Interviewer: The target is an RNA-binding protein from a Thermoprotei archaeon.

Target sequence: MPKISKLWAEIEATVRIGKKGLSENIINEIKNQLKSRGVVKIKVLRNYAEATPNFDRFRFAEEIAEKTESVLLGVRGRCILLAEKKYALKLKPKSRKRRRR

Starting nanobody, numbered sequentially along the chain: EVQLVESGGGLVQAGGSLGLSCSASGLTFSSYNTGWYRQAPGKQREFVARIERDGDTDYADTVKGRFTISRDNAKNTVYLQMNSLKPEDTAVYYCSSASIFGPPYWGQGTLVTVSS

Computed backbone of the complex, before any changes:
């Protein structure tokens, strides 16, 4: 199983979230990519993040993980890495034990 | 060049059974996760079943207990046995294979119609 650092380096962002936000179509696409690949990298476009008052990329990432029933592997800049729950169990954890996100 | 070809679709009465096949050239199914997806008219494509490289399987809740995915490595073919079919199972069924790092490959689809 590849390490999380390799996933960050090698997986392309194949889902982009723009002005329309987290639509049902985007949620369904994320779920399908999780089923086919086990992981998905999502890019939150600047036009959404900067237009949203008090945008919190970590809370947004947790919302996406909840709605897609997946595991949040991490957030780097405006990119979010999610894994299917079954797949995430096979990865070595790089846990962060901070309460602030 | 990678090609996935689905077969076995057709018309079947509700309560009936139908077996789908997916054959591959240019990839070896035992090295990929392979699954079935379906798309009904006016709806989004949805997951049906998956068989992983190690042989582990997963199913959508709507088909559990009725559908069985399997793989024959010698024939390089993945199957979907569909039992107790319902009109709601009517869709174009697509075979798809993926690794973690590349985009998935897709077949052209096979139509399954379940009449009431």
């Amino acid at each position: 199983m590849p390490k999380i650092s390799k996933l960050w380096a090698e997986i392309e962002a194949t889902v982009r979230i723009g002005k329309k936000g987290l639509s049902e179509n985007i949620i369904n696409e994320i779920k399908n990519q999780l089923k086919s690949r086990g992981v998905v990298k999502i890019k939150v476009l600047r036009n959404y993040a900067e237009a949203t008052p008090n945008f919190d990329r970590f809370r947004f990432a947790e919302e996406i993980a909840e709605k897609t029933e997946s595991v949040l592997l991490g957030v780097r800049g405006r990119c979010i890495l999610l894994a299917e729950k079954k797949y995430a169990l096979k990865l070595k954890p790089k846990s962060r034990k901070r309460r602030r996100r | 060049e990678v090609q996935l070809v689905e077969s076995g679709g057709g018309l079947v009465q509700a309560g009936g059974s139908l077996g789908l096949s997916c054959s591959a050239s240019g990839l070896t199914f035992s090295s990929y996760n392979t699954g079935w997806y379906r798309q009904a008219p006016g709806k989004q494509r949805e997951f049906v079943a998956r068989i992983e490289r190690d042989g582990d399987t997963d199913y959508a809740d709507t088909v559990k207990g009725r559908f069985t995915i399997s793989r024959d490595n010698a024939k390089n073919t993945v199957y979907l046995q569909m039992n107790s079919l319902k009109p709601e199972d009517t869709a174009v069924y697509y075979c798809s294979s993926a690794s973690i790092f590349g985009p998935p490959y897709w077949g052209q689809g096979t139509l399954v119609t379940v009449s009431s």

Designer: Every structure and binding effect discussed here is a computational prediction, not a measurement.

Interviewer: Take Ile100Glu, in the binder's CDR3. The isoleucine rests against the target's Pro2 and Tyr87, and its backbone hydrogen-bonds to Arg37. Is this a gain, a loss or neutral?

Designer: A predicted gain, making this the current lead. Glutamate keeps those contacts, reaches the target's Leu7 and Val39, and hydrogen-bonds to Tyr87. Its carbon stem probably supplies packing while its tip accepts a bond from the tyrosine hydroxyl. Elsewhere, the binder's Asp54 and Asp56 gain salt bridges to the target's Lys90, though some framework contacts disappear.

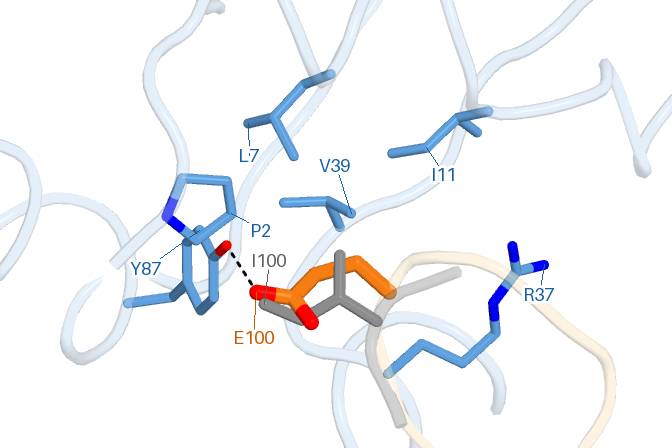
Ile100Glu near the target's Pro2, Leu7, Arg37, Val39 and Tyr87, with the old side chain gray, the new one orange and target residues blue. In every panel, a dashed line is a polar contact in that particular model; the discussion ignores those that don't recur across predictions.

Interviewer: In CDR2, Asp58 forms a salt bridge with the target's Lys35 and lies near its Glu84. Is binding preserved, improved or reduced after Asp58Trp?

Designer: Sharply reduced in the prediction, with no reliable bound arrangement. A bulky, neutral ring cannot replace the salt bridge and probably fits poorly among these charged side chains.

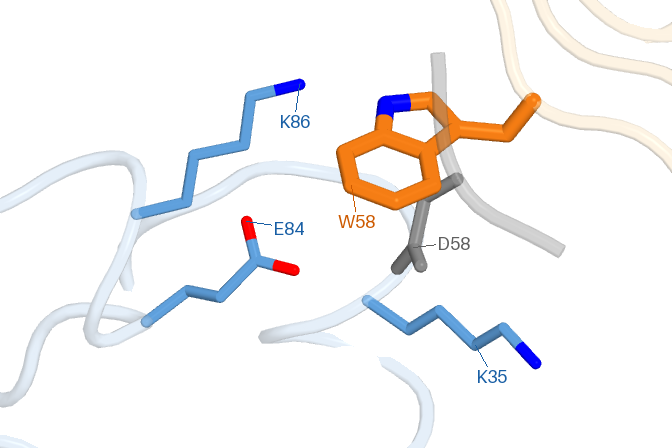
Asp58Trp beside the target's Lys35, Glu84 and Lys86.

Interviewer: Ser99Glu and Gly102Glu come together in CDR3. The serine grazes the target's Arg37, and the glycine's backbone hydrogen-bonds to it. Does affinity stay intact?

Designer: No, predicted affinity drops steeply, and the binder's placement becomes uncertain. Acids near an arginine sound attractive, but these may distort the loop or repel its own Glu100. Neither swap can be blamed individually.

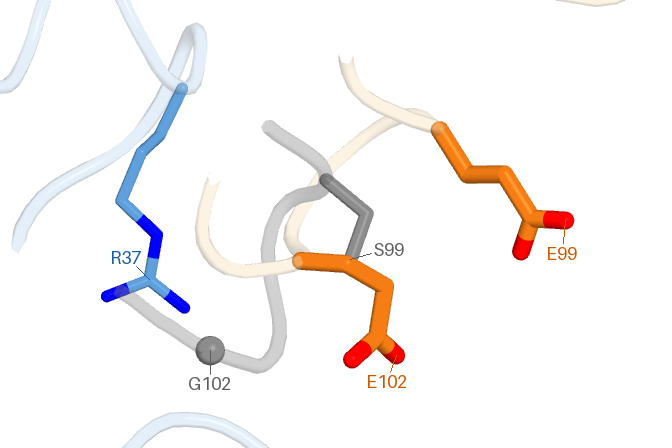
Ser99Glu and Gly102Glu around the target's Arg37.

Interviewer: Consider Glu100Arg with Phe101Asn. The glutamate bonds to the target's Tyr87 and packs beside it, while the phenylalanine lies against Pro2, Lys6, Leu7, Glu10 and Ile11. Does this variant outperform the current lead?

Designer: No, it is predicted to underperform badly, with no dependable complex. Arginine brings positive charge near the target's Arg37, and asparagine removes a broad hydrophobic surface. Either could be responsible.

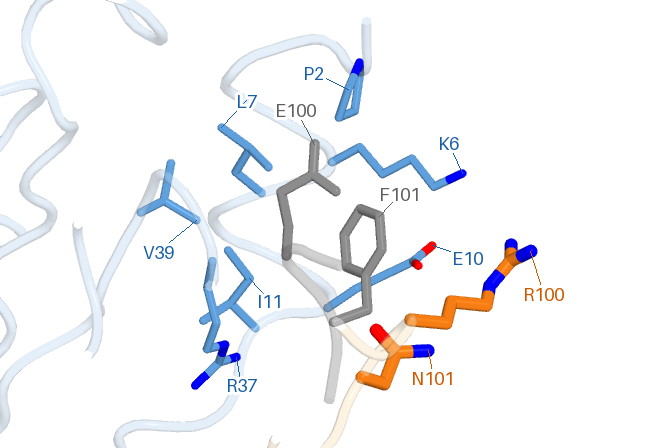
Glu100Arg and Phe101Asn laid onto the earlier design's pose, with the target's Pro2, Leu7, Ile11 and Arg37.

Interviewer: Would Gly102Asp alone, at the residue whose backbone bonds to the target's Arg37, strengthen the grip?

Designer: No, the modelled grip weakens greatly, and no convincing pose emerges. Glycine allows backbone shapes that other residues resist, so aspartate may disturb the turn presenting that bond. Its charge may also be unwelcome.

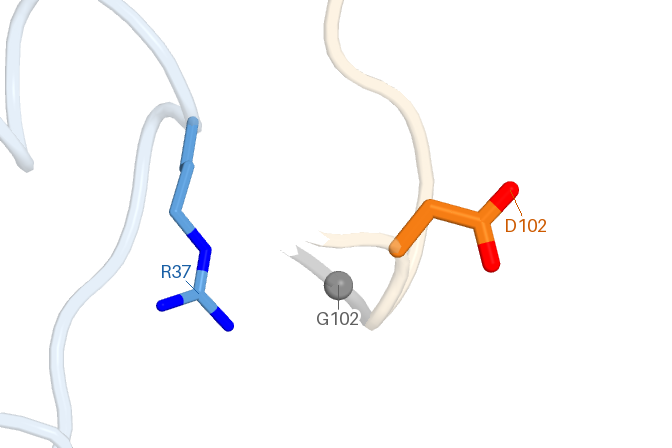
Gly102Asp laid onto the earlier design's pose, beside the target's Arg37.

Interviewer: Glu52 in CDR2 forms salt bridges with the target's Lys86 and Lys90 but sits near its Glu84. Pro104 in CDR3 just brushes the target's Ser36. With Glu52Leu and Pro104Ala, would the binder hold more firmly?

Designer: Yes, more firmly by prediction, and this becomes the current lead. Leucine only skims Lys86, and alanine skims Arg37. The binder's Asn33 and Gln44 gain hydrogen bonds to the target's Ser36 backbone and Asn25, respectively, while Glu100 loses its bond to Arg37 and Asp56 its bridge to Lys90. Less repulsion from Glu84 or a more relaxed CDR3 might explain the gain, but the swaps aren't separated.

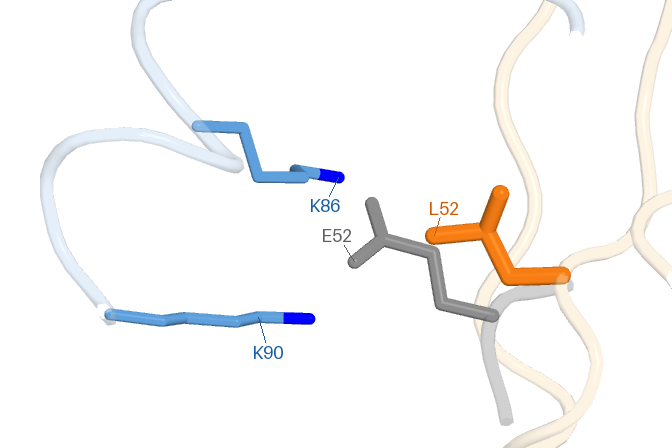
Glu52Leu near the target's Lys86 and Lys90.

Interviewer: Asp56 in CDR2 still pairs with the target's Lys86. How would you label Asp56Ser: gain, loss or neutral?

Designer: Neutral in the prediction, so the current lead stays. Serine makes no lasting contact. The lost salt bridge is probably worth little, as is common where water competes for the charges.

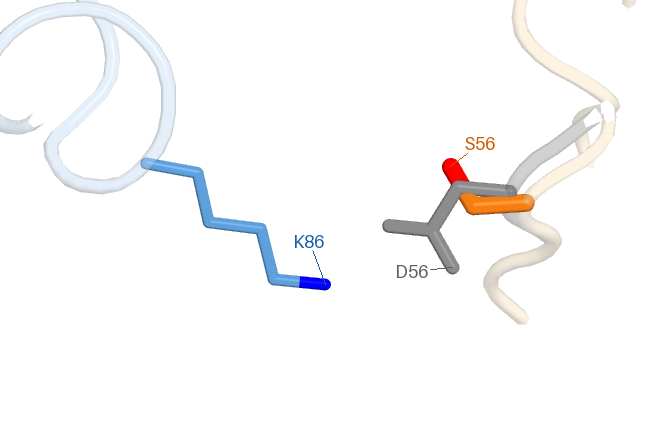
Asp56Ser beside the target's Lys86.

Interviewer: Next are Ala98Leu, Ser99Arg and Pro103Ser, all in CDR3. The alanine sits against the target's Ser36, the serine's backbone now bonds to Arg37, and the proline lightly touches Arg37. Is binding preserved, improved or reduced?

Designer: Greatly reduced, the prediction says, with no trustworthy placement. Leucine may crowd Ser36, arginine may repel Arg37, and losing proline may loosen the loop. Their individual effects are unknown.

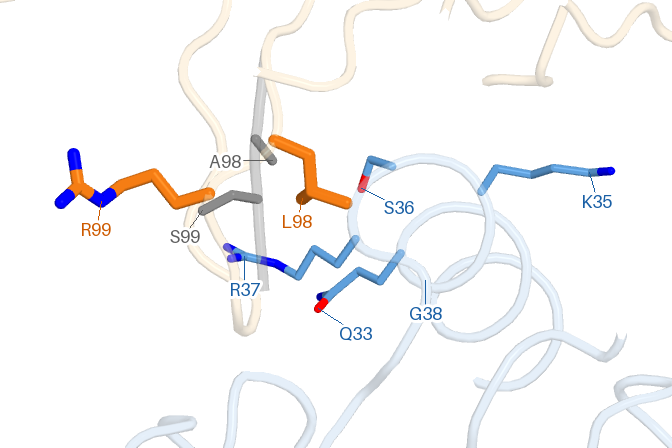
Ala98Leu and Ser99Arg laid onto the earlier design's pose, near the target's Lys35, Ser36 and Arg37.

Interviewer: Arg50 in CDR2 bonds to the backbone of the target's Lys35 and pairs with Glu84, despite the nearby charges of Lys35 and Lys86. Ser99 has its backbone bond to Arg37. Do Arg50Lys and Ser99Pro leave affinity intact?

Designer: No, computed affinity falls a long way. Yet lysine keeps the hydrogen bond and salt bridge, and proline keeps the backbone bond. The binder's Asn33 loses the target's Ser36, which its Tyr37 picks up, and Glu100 leaves the target's Leu7. Those shifts hardly explain so large a drop, although proline could strain CDR3.

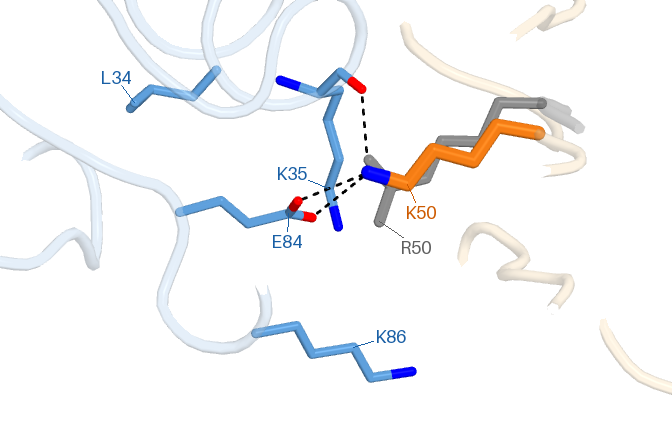
Arg50Lys among the target's Leu34, Lys35, Glu84 and Lys86.

Interviewer: Ser31 in CDR1 has no consistent contact with the target. Does Ser31Asn outperform the current lead?

Designer: No, they are predicted to perform alike, and the swap isn't kept. Asparagine finds no partner either, presumably because the position is too far from the target.

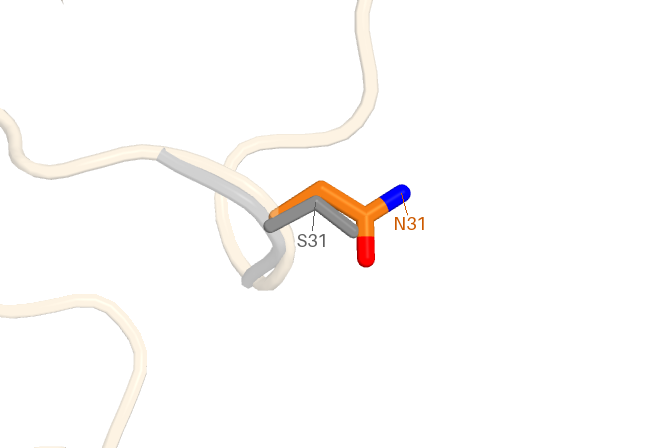
Ser31Asn, with no target residue close enough to be drawn.

Interviewer: Arg50 engages the target's Lys35 and Glu84, and Phe101 covers the patch around its Leu7 and Ile11. Would Arg50Asp with Phe101Tyr tighten the grip?

Designer: No, the predicted grip is far weaker, and the complex has no clear arrangement. Aspartate would replace attraction to Glu84 with repulsion, and tyrosine could push a hydroxyl into a largely hydrophobic spot. The charge reversal is the more obvious suspect, but it isn't isolated.

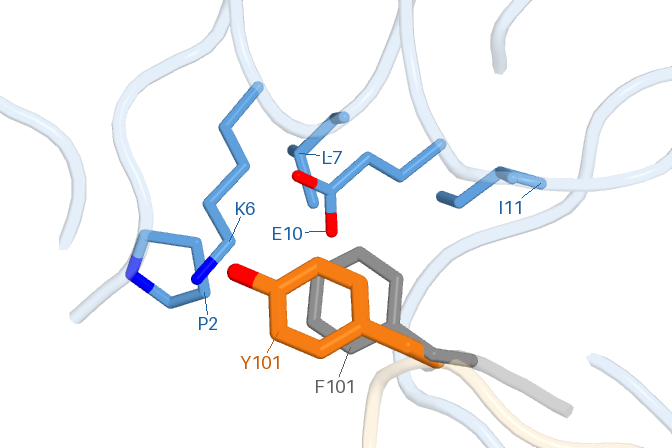
Phe101Tyr laid onto the earlier design's pose, against the target's Pro2, Lys6, Leu7, Glu10 and Ile11.

Interviewer: Glu100 now touches the target's Leu7 and Val39 and bonds to Tyr87, while Gly102 bonds to Arg37. Given Glu100Phe and Gly102Tyr, would the binder hold on more firmly?

Designer: No, less firmly in the model. Phenylalanine spreads further, adding the target's Met1, Pro2 and Gly38 and a backbone bond to Arg37, but cannot hydrogen-bond to Tyr87. Tyrosine only grazes Arg37, and the binder's Asp54 loses its bridge to Lys90. The extra packing apparently doesn't repay the lost polar contacts.

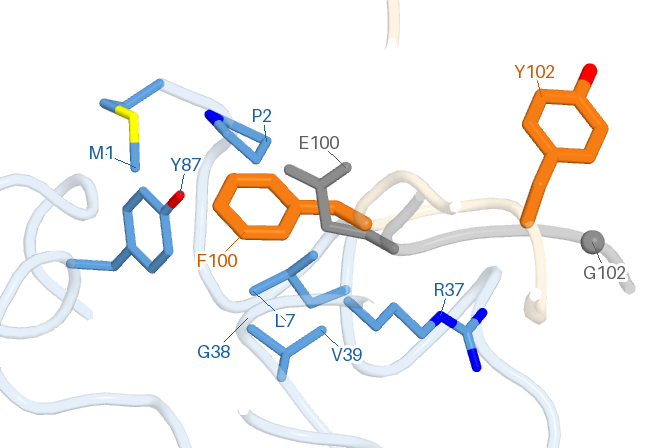
Glu100Phe and Gly102Tyr with the target's Met1, Pro2, Leu7, Arg37, Val39 and Tyr87.

Interviewer: Another variant combines Asp56Ser, Ser99Gly and Glu100Val. The old residues engage the target's Lys86, its Arg37, and its Leu7, Val39 and Tyr87, respectively. Gain, loss or neutral?

Designer: A predicted loss. Serine hardly reaches Lys86, glycine keeps the backbone bond, and valine merely leans on Tyr87. Since Asp56Ser alone is neutral, the cost probably lies in CDR3, through valine's short, nonpolar side chain or glycine's flexibility.

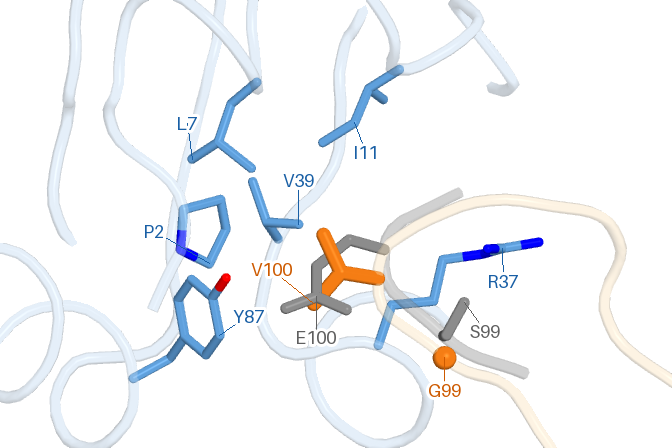
Glu100Val and Ser99Gly near the target's Leu7, Arg37, Val39 and Tyr87.

Interviewer: What about Arg50Lys, Leu52Phe and Ser99Asn? Arg50 holds the target's Lys35 and Glu84, Leu52 skims Lys86, and Ser99 bonds to Arg37. Is binding preserved, improved or reduced?

Designer: Preserved, by prediction, so the current lead stands. Lysine keeps both bonds and phenylalanine lies against Lys86 and Lys90, but asparagine loses the bond to Arg37, and the binder's Ala98 leaves Ser36. Added CDR2 contacts may offset these losses. Lysine's tolerance here also casts suspicion on proline in the earlier Arg50Lys and Ser99Pro pairing.

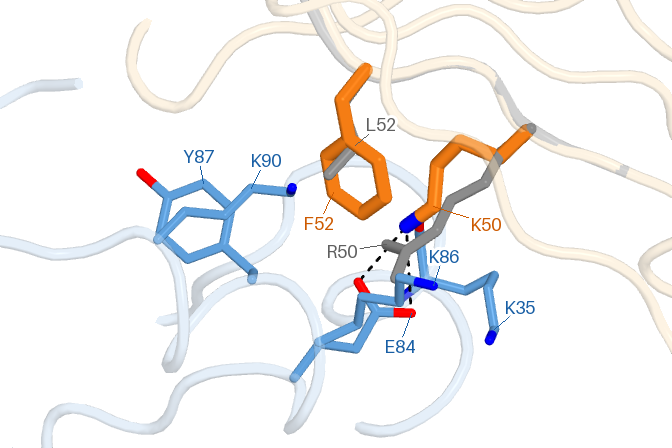
Arg50Lys and Leu52Phe, with the old binder laid onto the new pose, near the target's Lys35, Glu84, Lys86 and Lys90.

Interviewer: Take Ser99Asp, Glu100Trp and Phe101Trp. These CDR3 positions contact the target's Arg37, the area around Tyr87 and the patch around Ile11, respectively. Does affinity survive intact?

Designer: No, predicted affinity drops heavily. Aspartate makes no stable contact. Trp100 touches Tyr87 and Lys90 but gives up Leu7, Val39 and the hydrogen bond. Trp101 bonds to Glu10 and retains much of the patch. Because Ala98 also leaves the target's Ser36, I suspect the large rings displace the loop, though aspartate may contribute.

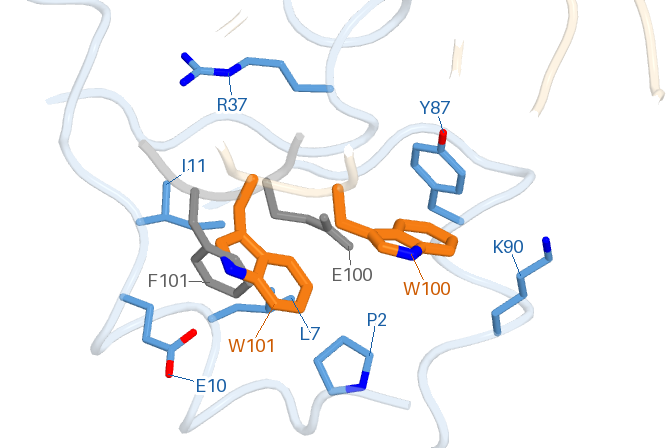
Glu100Trp and Phe101Trp among the target's Pro2, Leu7, Glu10, Ile11, Tyr87 and Lys90.

Interviewer: Phe101Ile changes only the residue covering the target's Pro2, Lys6, Leu7, Glu10 and Ile11. Does it outperform the current lead?

Designer: No, it is expected to underperform. Isoleucine touches only Glu10. Being hydrophobic seems insufficient here, as the patch probably needs the reach and flat face of a ring.

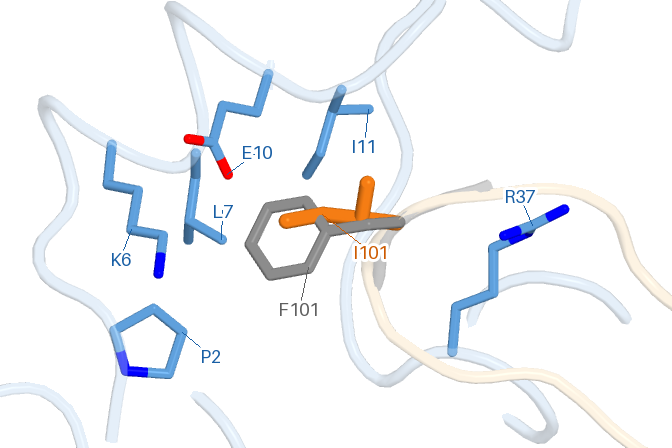
Phe101Ile beside the target's Pro2, Lys6, Leu7, Glu10 and Ile11.

Interviewer: Consider Arg53Thr, Asp56Ser and Ser99Thr. Arg53 in CDR2 has no regular partner, Asp56 pairs with the target's Lys86, and Ser99 bonds through its backbone to Arg37. Would these strengthen the grip?

Designer: Yes, they strengthen predicted binding, and this becomes the current lead. Thr53 makes no steady contact, Ser56 grazes Lys86, and Thr99 keeps the backbone bond, so the contacts don't explain the gain. Removing an arginine may suit this positively charged target, or threonine may steady CDR3, but neither idea is tested alone.

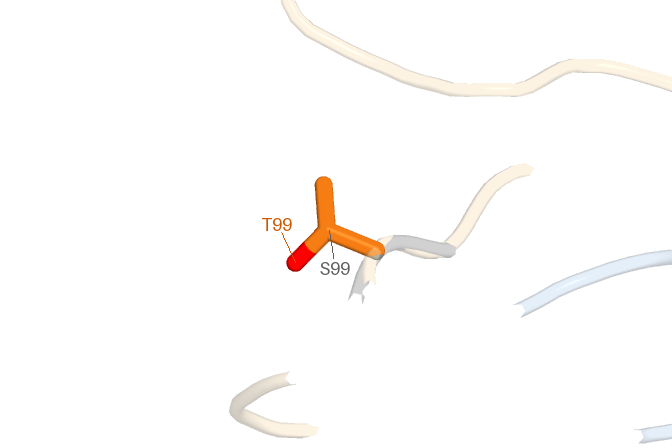
Ser99Thr, with no target residue close enough to be drawn.

Interviewer: Which design is best overall?

Designer: That one, which is predicted to bind far better than the start. It carries Glu52Leu, Arg53Thr, Asp56Ser, Ser99Thr, Ile100Glu and Pro104Ala.

Final sequence: EVQLVESGGGLVQAGGSLGLSCSASGLTFSSYNTGWYRQAPGKQREFVARILTDGSTDYADTVKGRFTISRDNAKNTVYLQMNSLKPEDTAVYYCSSATEFGPAYWGQGTLVTVSS

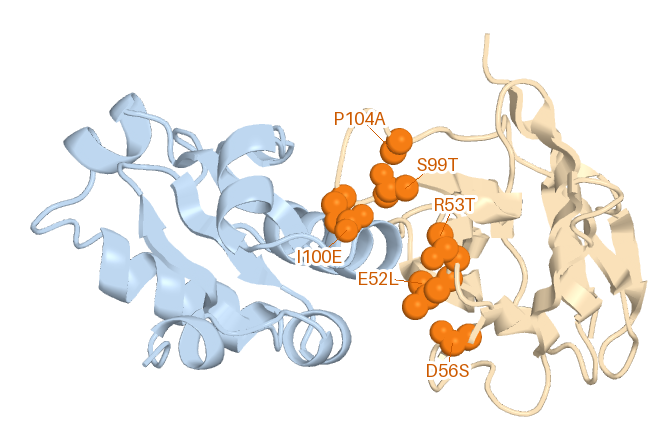
The whole final complex, with the target pale blue, the binder pale orange and side chains that differ from the start as orange spheres.

Interviewer: What does this target want from a binder?

Designer: The predictions favor a closely fitted CDR3. That means phenylalanine at 101 against the target's Pro2 and the helix bearing Leu7 and Ile11, and glutamate at 100 bonding to Tyr87. Small residues flank them: Ala98 against Ser36, with Thr99 and Gly102 offering backbone bonds to Arg37.

In CDR2, they favor a positive side chain at 50 for the target's Glu84, Asp58 for its neighboring lysines and Asp54 facing Lys90. The acids at 52 and 56 appear dispensable. The binder's Asn33 and framework residues Tyr37, Gln44, Arg45 and Phe47 line the target's helix from Asn25 to Ser36, though none is varied here.

The predictions discourage tryptophan at 58, isoleucine at 101 and replacing Gly102. Combinations that add bulk or charge to CDR3, or put proline at 99, also fare poorly.